The target is the exosporium leader peptide from Bacillaceae.

Target sequence: MSEENGFDSHGILNSAALDSNSIGPTLPPIPPFTLPSGPTGATGITGPMGATGSTGPTEPVPQSAFRAENPTSQSITEISTKVLFPTPIFDLNSEYDPLNSTFIPKQSGIYSIIASVVPFPDTPTIDQKFILLINVNGNPIERVDNYRENFNVNTVLMGTTASTIYRLNAGDTVEVFASFAGDTGTTVSGTNLNFFAAARFPSQ

Starting nanobody, numbered sequentially: EVKLVESGGGLVQPGGSLRLSCAASGSVSTIFVMGWYRQTPGKQRDLVADISFHRKTHYGDSVKGRFTISRDNTKNTVYLQMNSLKPEDTAVYYCYGLVPFRPAYWGQGTQVTVSS

The two are predicted to dock like this:
């Protein structure tokens, strides 16, 4: 009964197993829960292979996550324009097209999607509105309007993040669009300033 | 460390013209907005004009139609052409520059005096 929570007491980790966390020793029928690991399905099974023809090994779907950035500047106008993120940082399932700055999931599922952009308006001394969109198949599914009333000239940045959890089908196109209302401007160049990322929640 | 240096101030008669220049130096890649404020003794600084590196301009109401701002991005220099000068244009003119994540940079100022 007394379980070695020394495996990974923190909901996560200190077991003697692969991930060193919350499991009983011969594992009494404790359901210490581990999240699915990466896409090692076909080879991972030494377990119940011989038994019953089996519930069969459960193969996790491949992990899906990407992050892409744009360390350079891009002009933003009053016309809604695709924001470019040409520099992939990681892409676990080969789902991001850096040439078109488009995420195309290979599996249907529930995705966390985030885009963050730091704009700089051309006219910092007037009221400003910056619009950031996450579009799926050309349709906005998340919109953030960042309003700024009358700036003094000391600080003009309007860092804006759009974030959602959304069901995607395999083959959907996910892209980021932006515009200013009533002005023009640019994205600010720099590492870690302008990024686009998504990850799929575990499924099945 | 952007450094801004103004030039071109001086004494001029009403109706005359002056051209101010402000050159930026230092190790900054892009000055997103450059422009001018002016200050009369005992008063707050008033916006005169500014211009983005995309060359989008903005003018204070009292100078529209008389002043023209321009910039040369290869020289990091902003210019203010001041025409039809009036005695109320008398002030110290300060160049300023805006760079992301920094407070505004200011020049030392140049005196413009409009009198007969």
């Amino acid at each position: 009964m007394s379980e070695e929570n020394g495996f990974d007491s923190h909901g996560i980790l200190n077991s003697a197993a692969l991930d060193s966390n919350s499991i009983g020793p011969t594992l009494p029928p404790i359901p210490p829960f581990t999240l699915p690991s990466g896409p090692t399905g076909a080879t991972g099974i030494t377990g119940p292979m011989g038994a019953t023809g089996s519930t069969g090994p459960t193969e996790p779907v491949p992990q899906s996550a990407f992050r892409a950035e744009n360390p350079t500047s891009q002009s933003i106008t009053e016309i809604s324009t695709k924001v470019l993120f040409p520099t992939p940082i990681f892409d676990l399932n080969s789902e991001y097209d850096p040439l078109n700055s488009t995420f195309i999931p290979k599996q249907s599922g529930i995705y966390s999607i985030i885009a963050s952009v730091v704009p700089f308006p051309d006219t910092p001394t007037i009221d400003q509105k910056f619009i950031l969109l996450i579009n799926v198949n050309g349709n906005p599914i998340e919109r953030v309007d960042n309003y700024r009333e009358n700036f003094n000239v000391n600080t003009v940045l309007m860092g804006t993040t759009a974030s959602t959890i959304y069901r995607l089908n395999a083959g959907d196109t996910v892209e980021v669009f932006a515009s200013f209302a009533g002005d023009t401007g640019t994205t600010v160049s720099g590492t870690n300033l302008n990024f686009f990322a998504a990850a799929r929640f575990p499924s099945q | 460390e952007v450094k801004l240096v103004e030039s071109g101030g001086g004494l001029v008669q009403p109706g005359g013209s002056l051209r101010l220049s402000c050159a930026a130096s230092g190790s900054v890649s892009t000055i997103f907005v450059m422009g001018w404020y002016r200050q009369t003794p005992g008063k707050q600084r008033d916006l005169v004009a500014d211009i983005s590196f995309h060359r989008k301009t903005h003018y204070g109401d009292s100078v529209k139609g008389r002043f023209t701002i321009s910039r040369d991005n290869t020289k990091n220099t902003v210019y203010l052409q001041m025409n039809s000068l009036k005695p109320e244009d008398t002030a110290v003119y300060y160049c300023y520059g805006l760079v992301p994540f920094r407070p505004a940079y200011w020049g030392q100022g140049t005196q413009v005096t409009v009198s007969s």

Every structure and outcome here reflects a computer model's judgment of the interface, with nothing measured in a lab.

## Mutant 1

How does H58M+Y96T+L98E+P103V compare with the starting nanobody?

Prediction: It ranks far worse, so the start remains the parent sequence, the best design so far. In the parent, binder Tyr96 and Leu98 in CDR3 rest against target Val153, while His58 in CDR2 hydrogen-bonds to target Thr125. Placing charged glutamate against a nonpolar surface is probably costly, but the mutant has no reliable pose to show which replacement matters.

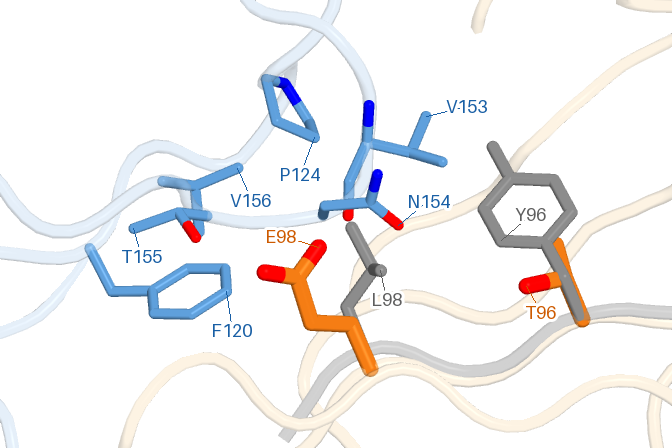
L98E and Y96T near target Pro124 and Val153, with old side chains gray, new ones orange and target residues blue. Dashes in these pictures mark polar contacts in a single prediction; only those that persist from model to model count as bonds in the text.

## Mutant 2

What does F32M+D50E+L98Y+F101Q do?

Prediction: The mutant comes out far behind and cannot be placed with confidence. In the parent sequence, Phe32 in CDR1 lies against target Phe120 and Thr186, and Phe101 in CDR3 covers target Leu157, Val188 and Leu193. Polar glutamine seems a poor match for that greasy patch, though the other replacements may contribute.

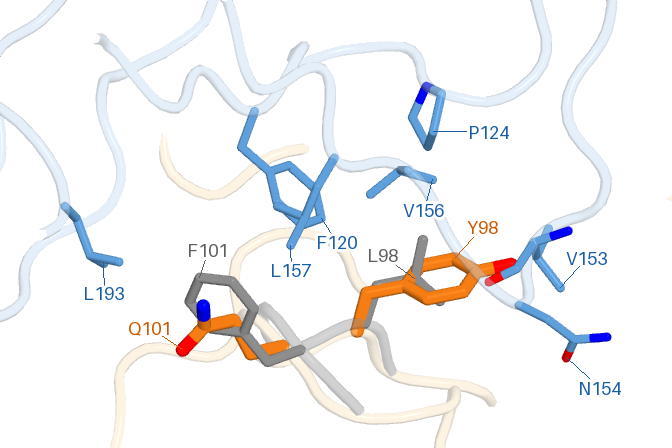
L98Y and F101Q with target Pro124, Val153, Leu157 and Leu193.

## Mutant 3

Where does H54N+V99T rank?

Prediction: Worse than the parent sequence. In CDR2, Asn54 keeps a hydrogen bond to target Asp122 and adds others to Ser75 and the Gly185 backbone. However, histidine's packing against target Asp122 and Thr186 disappears, and binder Phe53 also leaves Thr186. Binder position 99 only grazes target Phe120 either way. The lost packing may outweigh the new bonds.

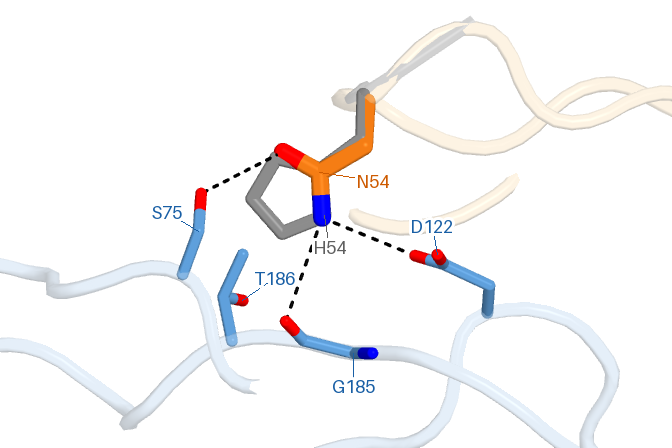
H54N among target Ser75, Asp122, Gly185 and Thr186.

## Mutant 4

How does F32G+Y96H+L98W+F101L fare?

Prediction: It falls far behind, with no dependable pose. Glycine removes the binder ring that meets target Phe120, while tryptophan may crowd the space beside target Pro124 and Val153. The replacements at 96 and 101 also alter packing residues, so the cause cannot be isolated.

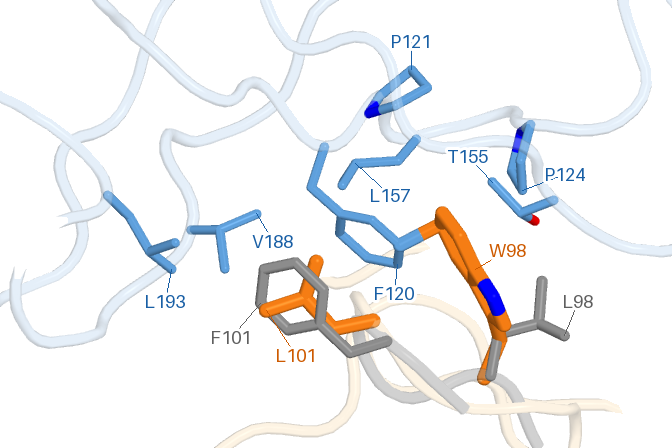
L98W and F101L near target Phe120, Pro124, Leu157 and Val188.

## Mutant 5

Does F32Y+P100V help or hurt?

Prediction: This pair ranks far worse. Binder Phe32 and Pro100 both sit against target Phe120 in the parent sequence, with Pro100 also reaching target Val188. Valine is nonpolar too, but lacks the ring that may hold CDR3 in shape. The mutant's placement is too uncertain to check this.

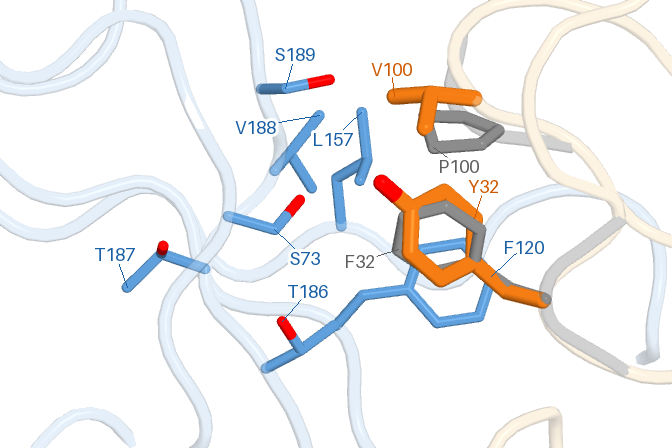
F32Y and P100V beside target Phe120, Thr186 and Val188.

## Mutant 6

What follows from R102S+P103E?

Prediction: The mutant comes out about level, and the parent sequence stays. Both CDR3 positions merely brush target Asn154 before, and Asn154 and Thr155 after, which may explain why a swing in charge is tolerated. New hydrogen bonds elsewhere, from binder Lys56 to target Thr184 and between the backbones of binder Ala104 and target Asn154, bring no evident advantage.

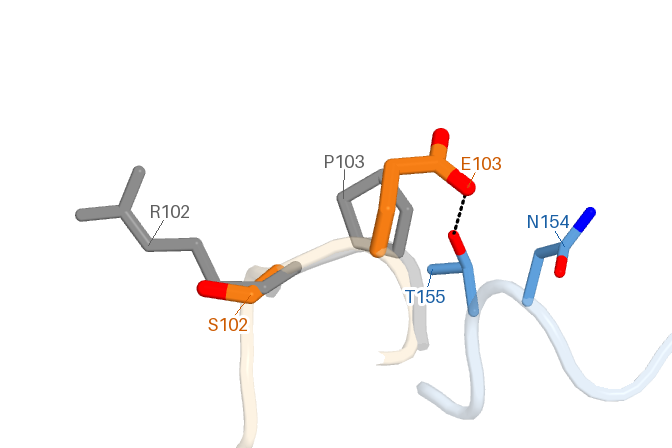
R102S and P103E next to target Asn154 and Thr155.

## Mutant 7

How does S52D+L98Y+R102K+P103R rank?

Prediction: Far worse, and without a trustworthy pose. In the parent sequence, Ser52 in CDR2 hydrogen-bonds to target Asp122, so aspartate there would probably bring like charges together. Tyrosine may also be too bulky at binder position 98. Positions 102 and 103 have little contact to lose.

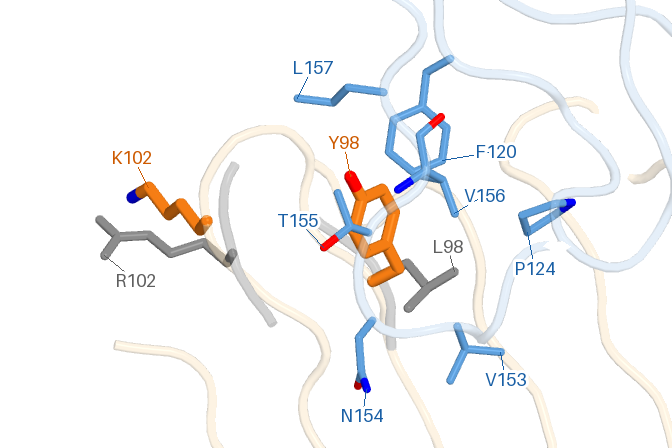
L98Y and R102K with target Pro124, Val153 and Asn154.

## Mutant 8

What is the effect of F32R+H58N+L98A+F101P?

Prediction: The parent sequence stays far ahead. All the replaced residues pack against the target, including binder His58 on target Thr123 and Ile126. Smaller side chains at 58, 98 and 101, plus a charge at 32, plausibly strip away much of the nonpolar fit, although no clear pose emerges.

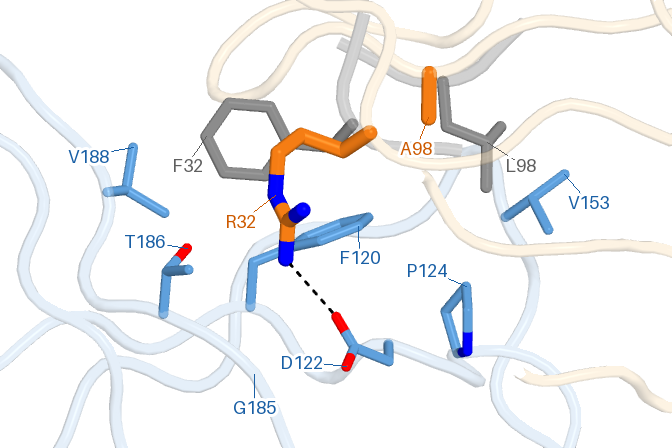
F32R and L98A near target Phe120, Pro124, Val153 and Thr186.

## Mutant 9

Where does F32Y+H58W land?

Prediction: It comes out behind. Both replacements keep an aromatic ring, but tyrosine adds a hydroxyl near target Phe120, and tryptophan may not reproduce histidine's hydrogen bond to target Thr125. With the pose unresolved, both explanations are tentative.

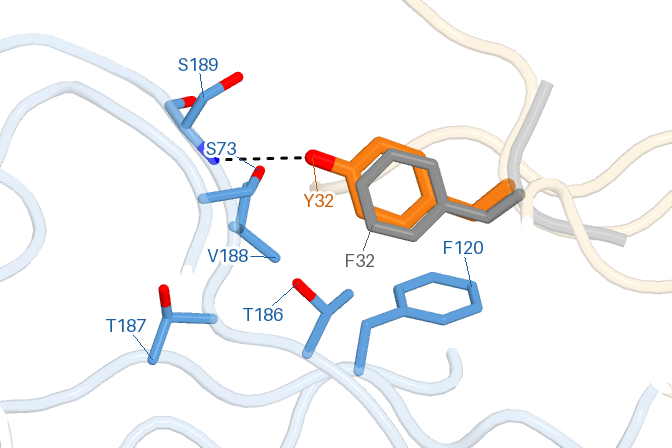
F32Y beside target Phe120, Thr186 and Val188.

## Mutant 10

What happens with V33Y+L98Y?

Prediction: The mutant ranks far worse and has no settled position on the target. In the parent sequence, Val33 in CDR1 and Leu98 in CDR3 both press against target Pro124. Two large rings probably overfill a space suited to compact aliphatic side chains.

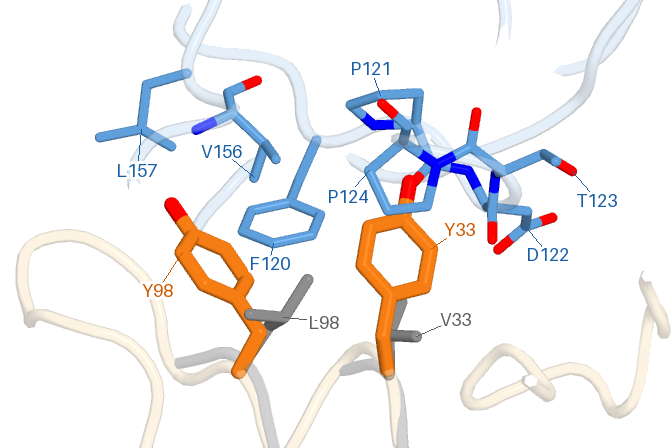
V33Y and L98Y around target Phe120, Asp122 and Pro124.

## Mutant 11

How does F32P+L98M fare?

Prediction: It comes out ahead and becomes the parent sequence. Binder Pro32 keeps the contact with target Phe120 but gives up Thr186. Binder Met98 retains target Pro124 and Val153 and also reaches Val156. Flexible, nonpolar methionine may fit where rings do not, and proline may steady CDR1, but their contributions are not separated here.

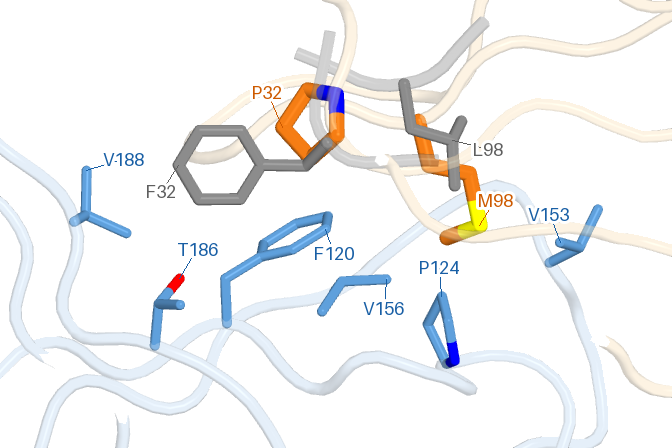
F32P and L98M with target Phe120, Pro124, Val153 and Val156.

## Mutant 12

Does K56A+Y96F help or hurt?

Prediction: This mutant ranks far better, and both replacements carry forward. In CDR2, Ala56 still touches target Asp122 but loses lysine's salt bridge to target Asp183. Binder Phe96 stays against target Val153, where shedding a hydroxyl may suit the nonpolar contact.

Elsewhere, binder Tyr37 gains a hydrogen bond to target Asn152, binder Arg102 gains a backbone hydrogen bond to target Thr155, and binder Met98 leaves target Val156. The interface may be settling differently, but the contacts do not fully explain so large a gain.

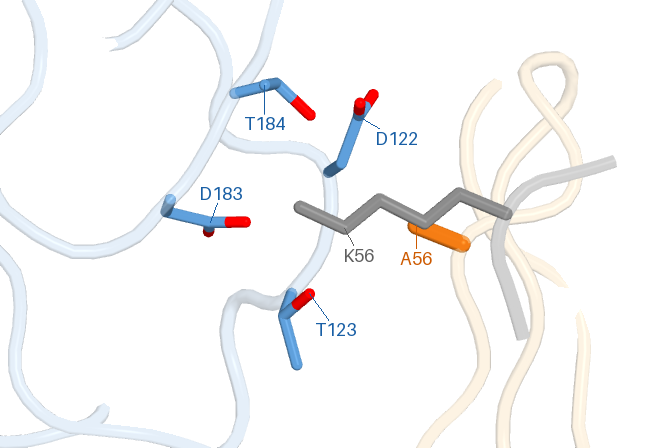
K56A near target Asp122 and Asp183.

## Mutant 13

What does H54R+M98L do?

Prediction: It comes out far behind the new parent sequence. Binder Arg54 hydrogen-bonds to target Ser75 and the Gly185 backbone and lies against Thr186, but loses histidine's hold on target Asp122. Binder Leu98 meets the same residues as methionine, while the bond from binder Arg102 to target Thr155 disappears. These losses may contribute, though neither is isolated.

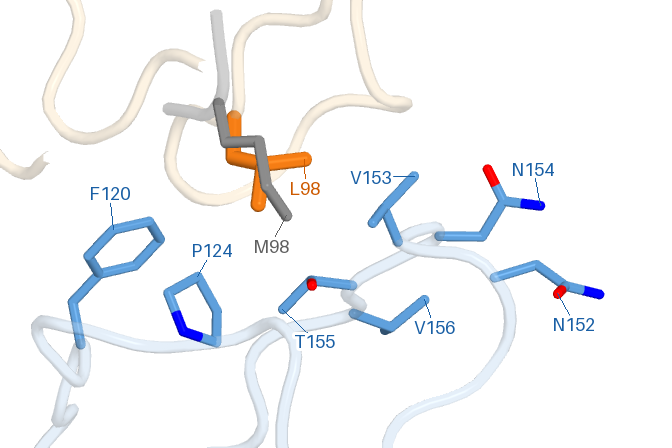
M98L beside target Pro124, Val153 and Val156.

## Mutant 14

Where does F53W+H54Y+P100E+P103G rank?

Prediction: Far worse, with no convincing pose. Larger rings in CDR2 may disturb its contacts with target Thr186 and Asp122. In CDR3, glutamate puts a charge where Pro100 meets target Phe120 and Val188, and losing both prolines could loosen the loop.

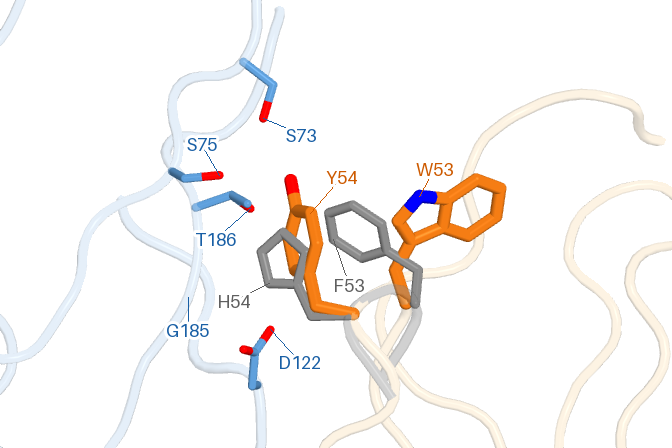
F53W and H54Y near target Ser75, Asp122 and Thr186.

## Mutant 15

How does S29G+H54R compare with the parent sequence?

Prediction: It ranks worse. Binder Arg54 now forms a salt bridge with target Asp122 as well as engaging Ser75, Gly185 and Thr186, so the contacts do not account for the drop. Position 29 in CDR1 has no lasting target contact before or after, although glycine might make that loop floppier.

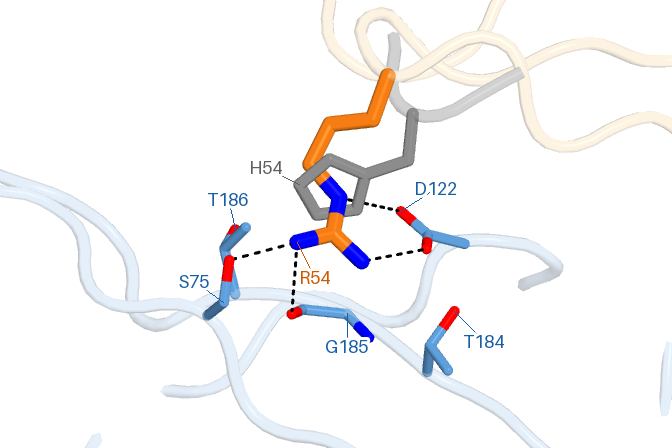
H54R among target Ser75, Asp122, Gly185 and Thr186.

## Mutant 16

What happens with F53S+H54R+A56K+M98L?

Prediction: The mutant comes out ahead and takes over as the parent sequence. Binder Arg54 both packs against and forms a salt bridge with target Asp122, while also reaching Ser75, Gly185 and Thr186. Binder Lys56 restores the salt bridge to target Asp183. Binder Ser53 gives up phenylalanine's contact with target Thr186, and Leu98 keeps methionine's contacts.

Mutant 13 shares H54R+M98L and likewise loses the bond to target Thr155, so the difference lies in F53S+A56K. Perhaps the smaller serine lets arginine settle while lysine complements the acidic surface.

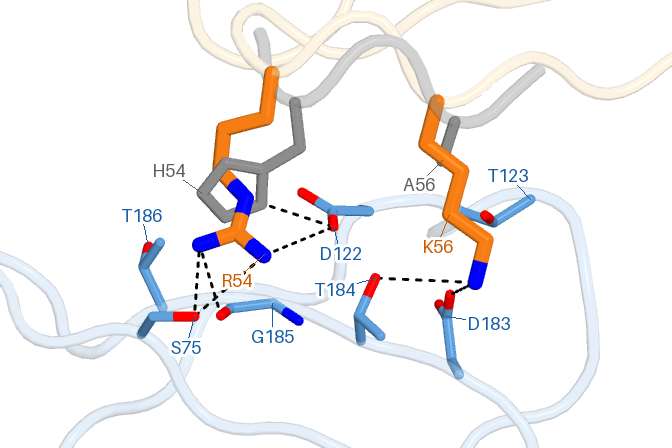
H54R and A56K with target Ser75, Asp122, Asp183 and Thr186.

## What the target wants

The best design overall is mutant 16: EVKLVESGGGLVQPGGSLRLSCAASGSVSTIPVMGWYRQTPGKQRDLVADISSRRKTHYGDSVKGRFTISRDNTKNTVYLQMNSLKPEDTAVYYCFGLVPFRPAYWGQGTQVTVSS

It differs from the start by F32P+F53S+H54R+Y96F, comes out far ahead of it in the prediction, and has a confidently modelled interface.

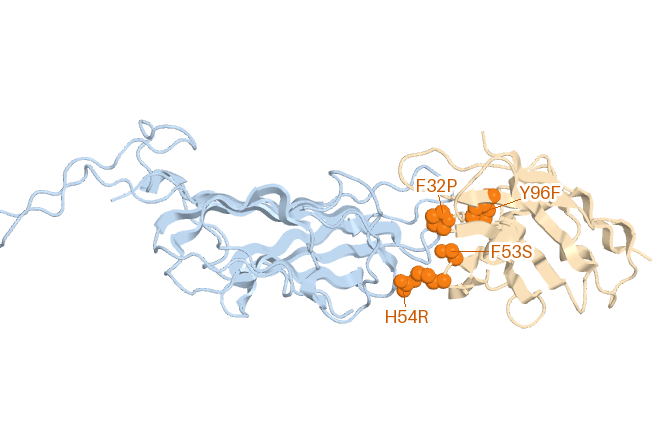
The whole final complex, with the target pale blue, the binder pale orange and side chains that differ from the start as orange spheres.

The predictions favor close nonpolar packing on two target patches. Around target Pro124 and Val153, the binder does best with compact Val33, leucine or methionine at 98, and the rings of Phe96 and framework Tyr37 and Trp106. On the other patch, binder Pro32 and Pro100 meet target Phe120, while binder Phe101 covers target Val118, Val188 and Leu193.

Near the target's acidic Asp122 and Asp183, they favor hydrogen-bond donors and positive charge in CDR2: Ser52, Arg54 and Lys56. Context matters, since Arg54 comes out ahead only alongside Ser53 and Lys56, and Ala56 also appears in a strongly improved mutant. Binder Asp50 and His58 add hydrogen bonds to target Thr125, while binder positions 102 and 103 appear tolerant.

The predictions argue against large rings or charge at binder position 98, polar side chains at 100 or 101, and an acid at 52, although all of these are tested only in combination. Extra hydrogen bonds alone do not ensure a better rank.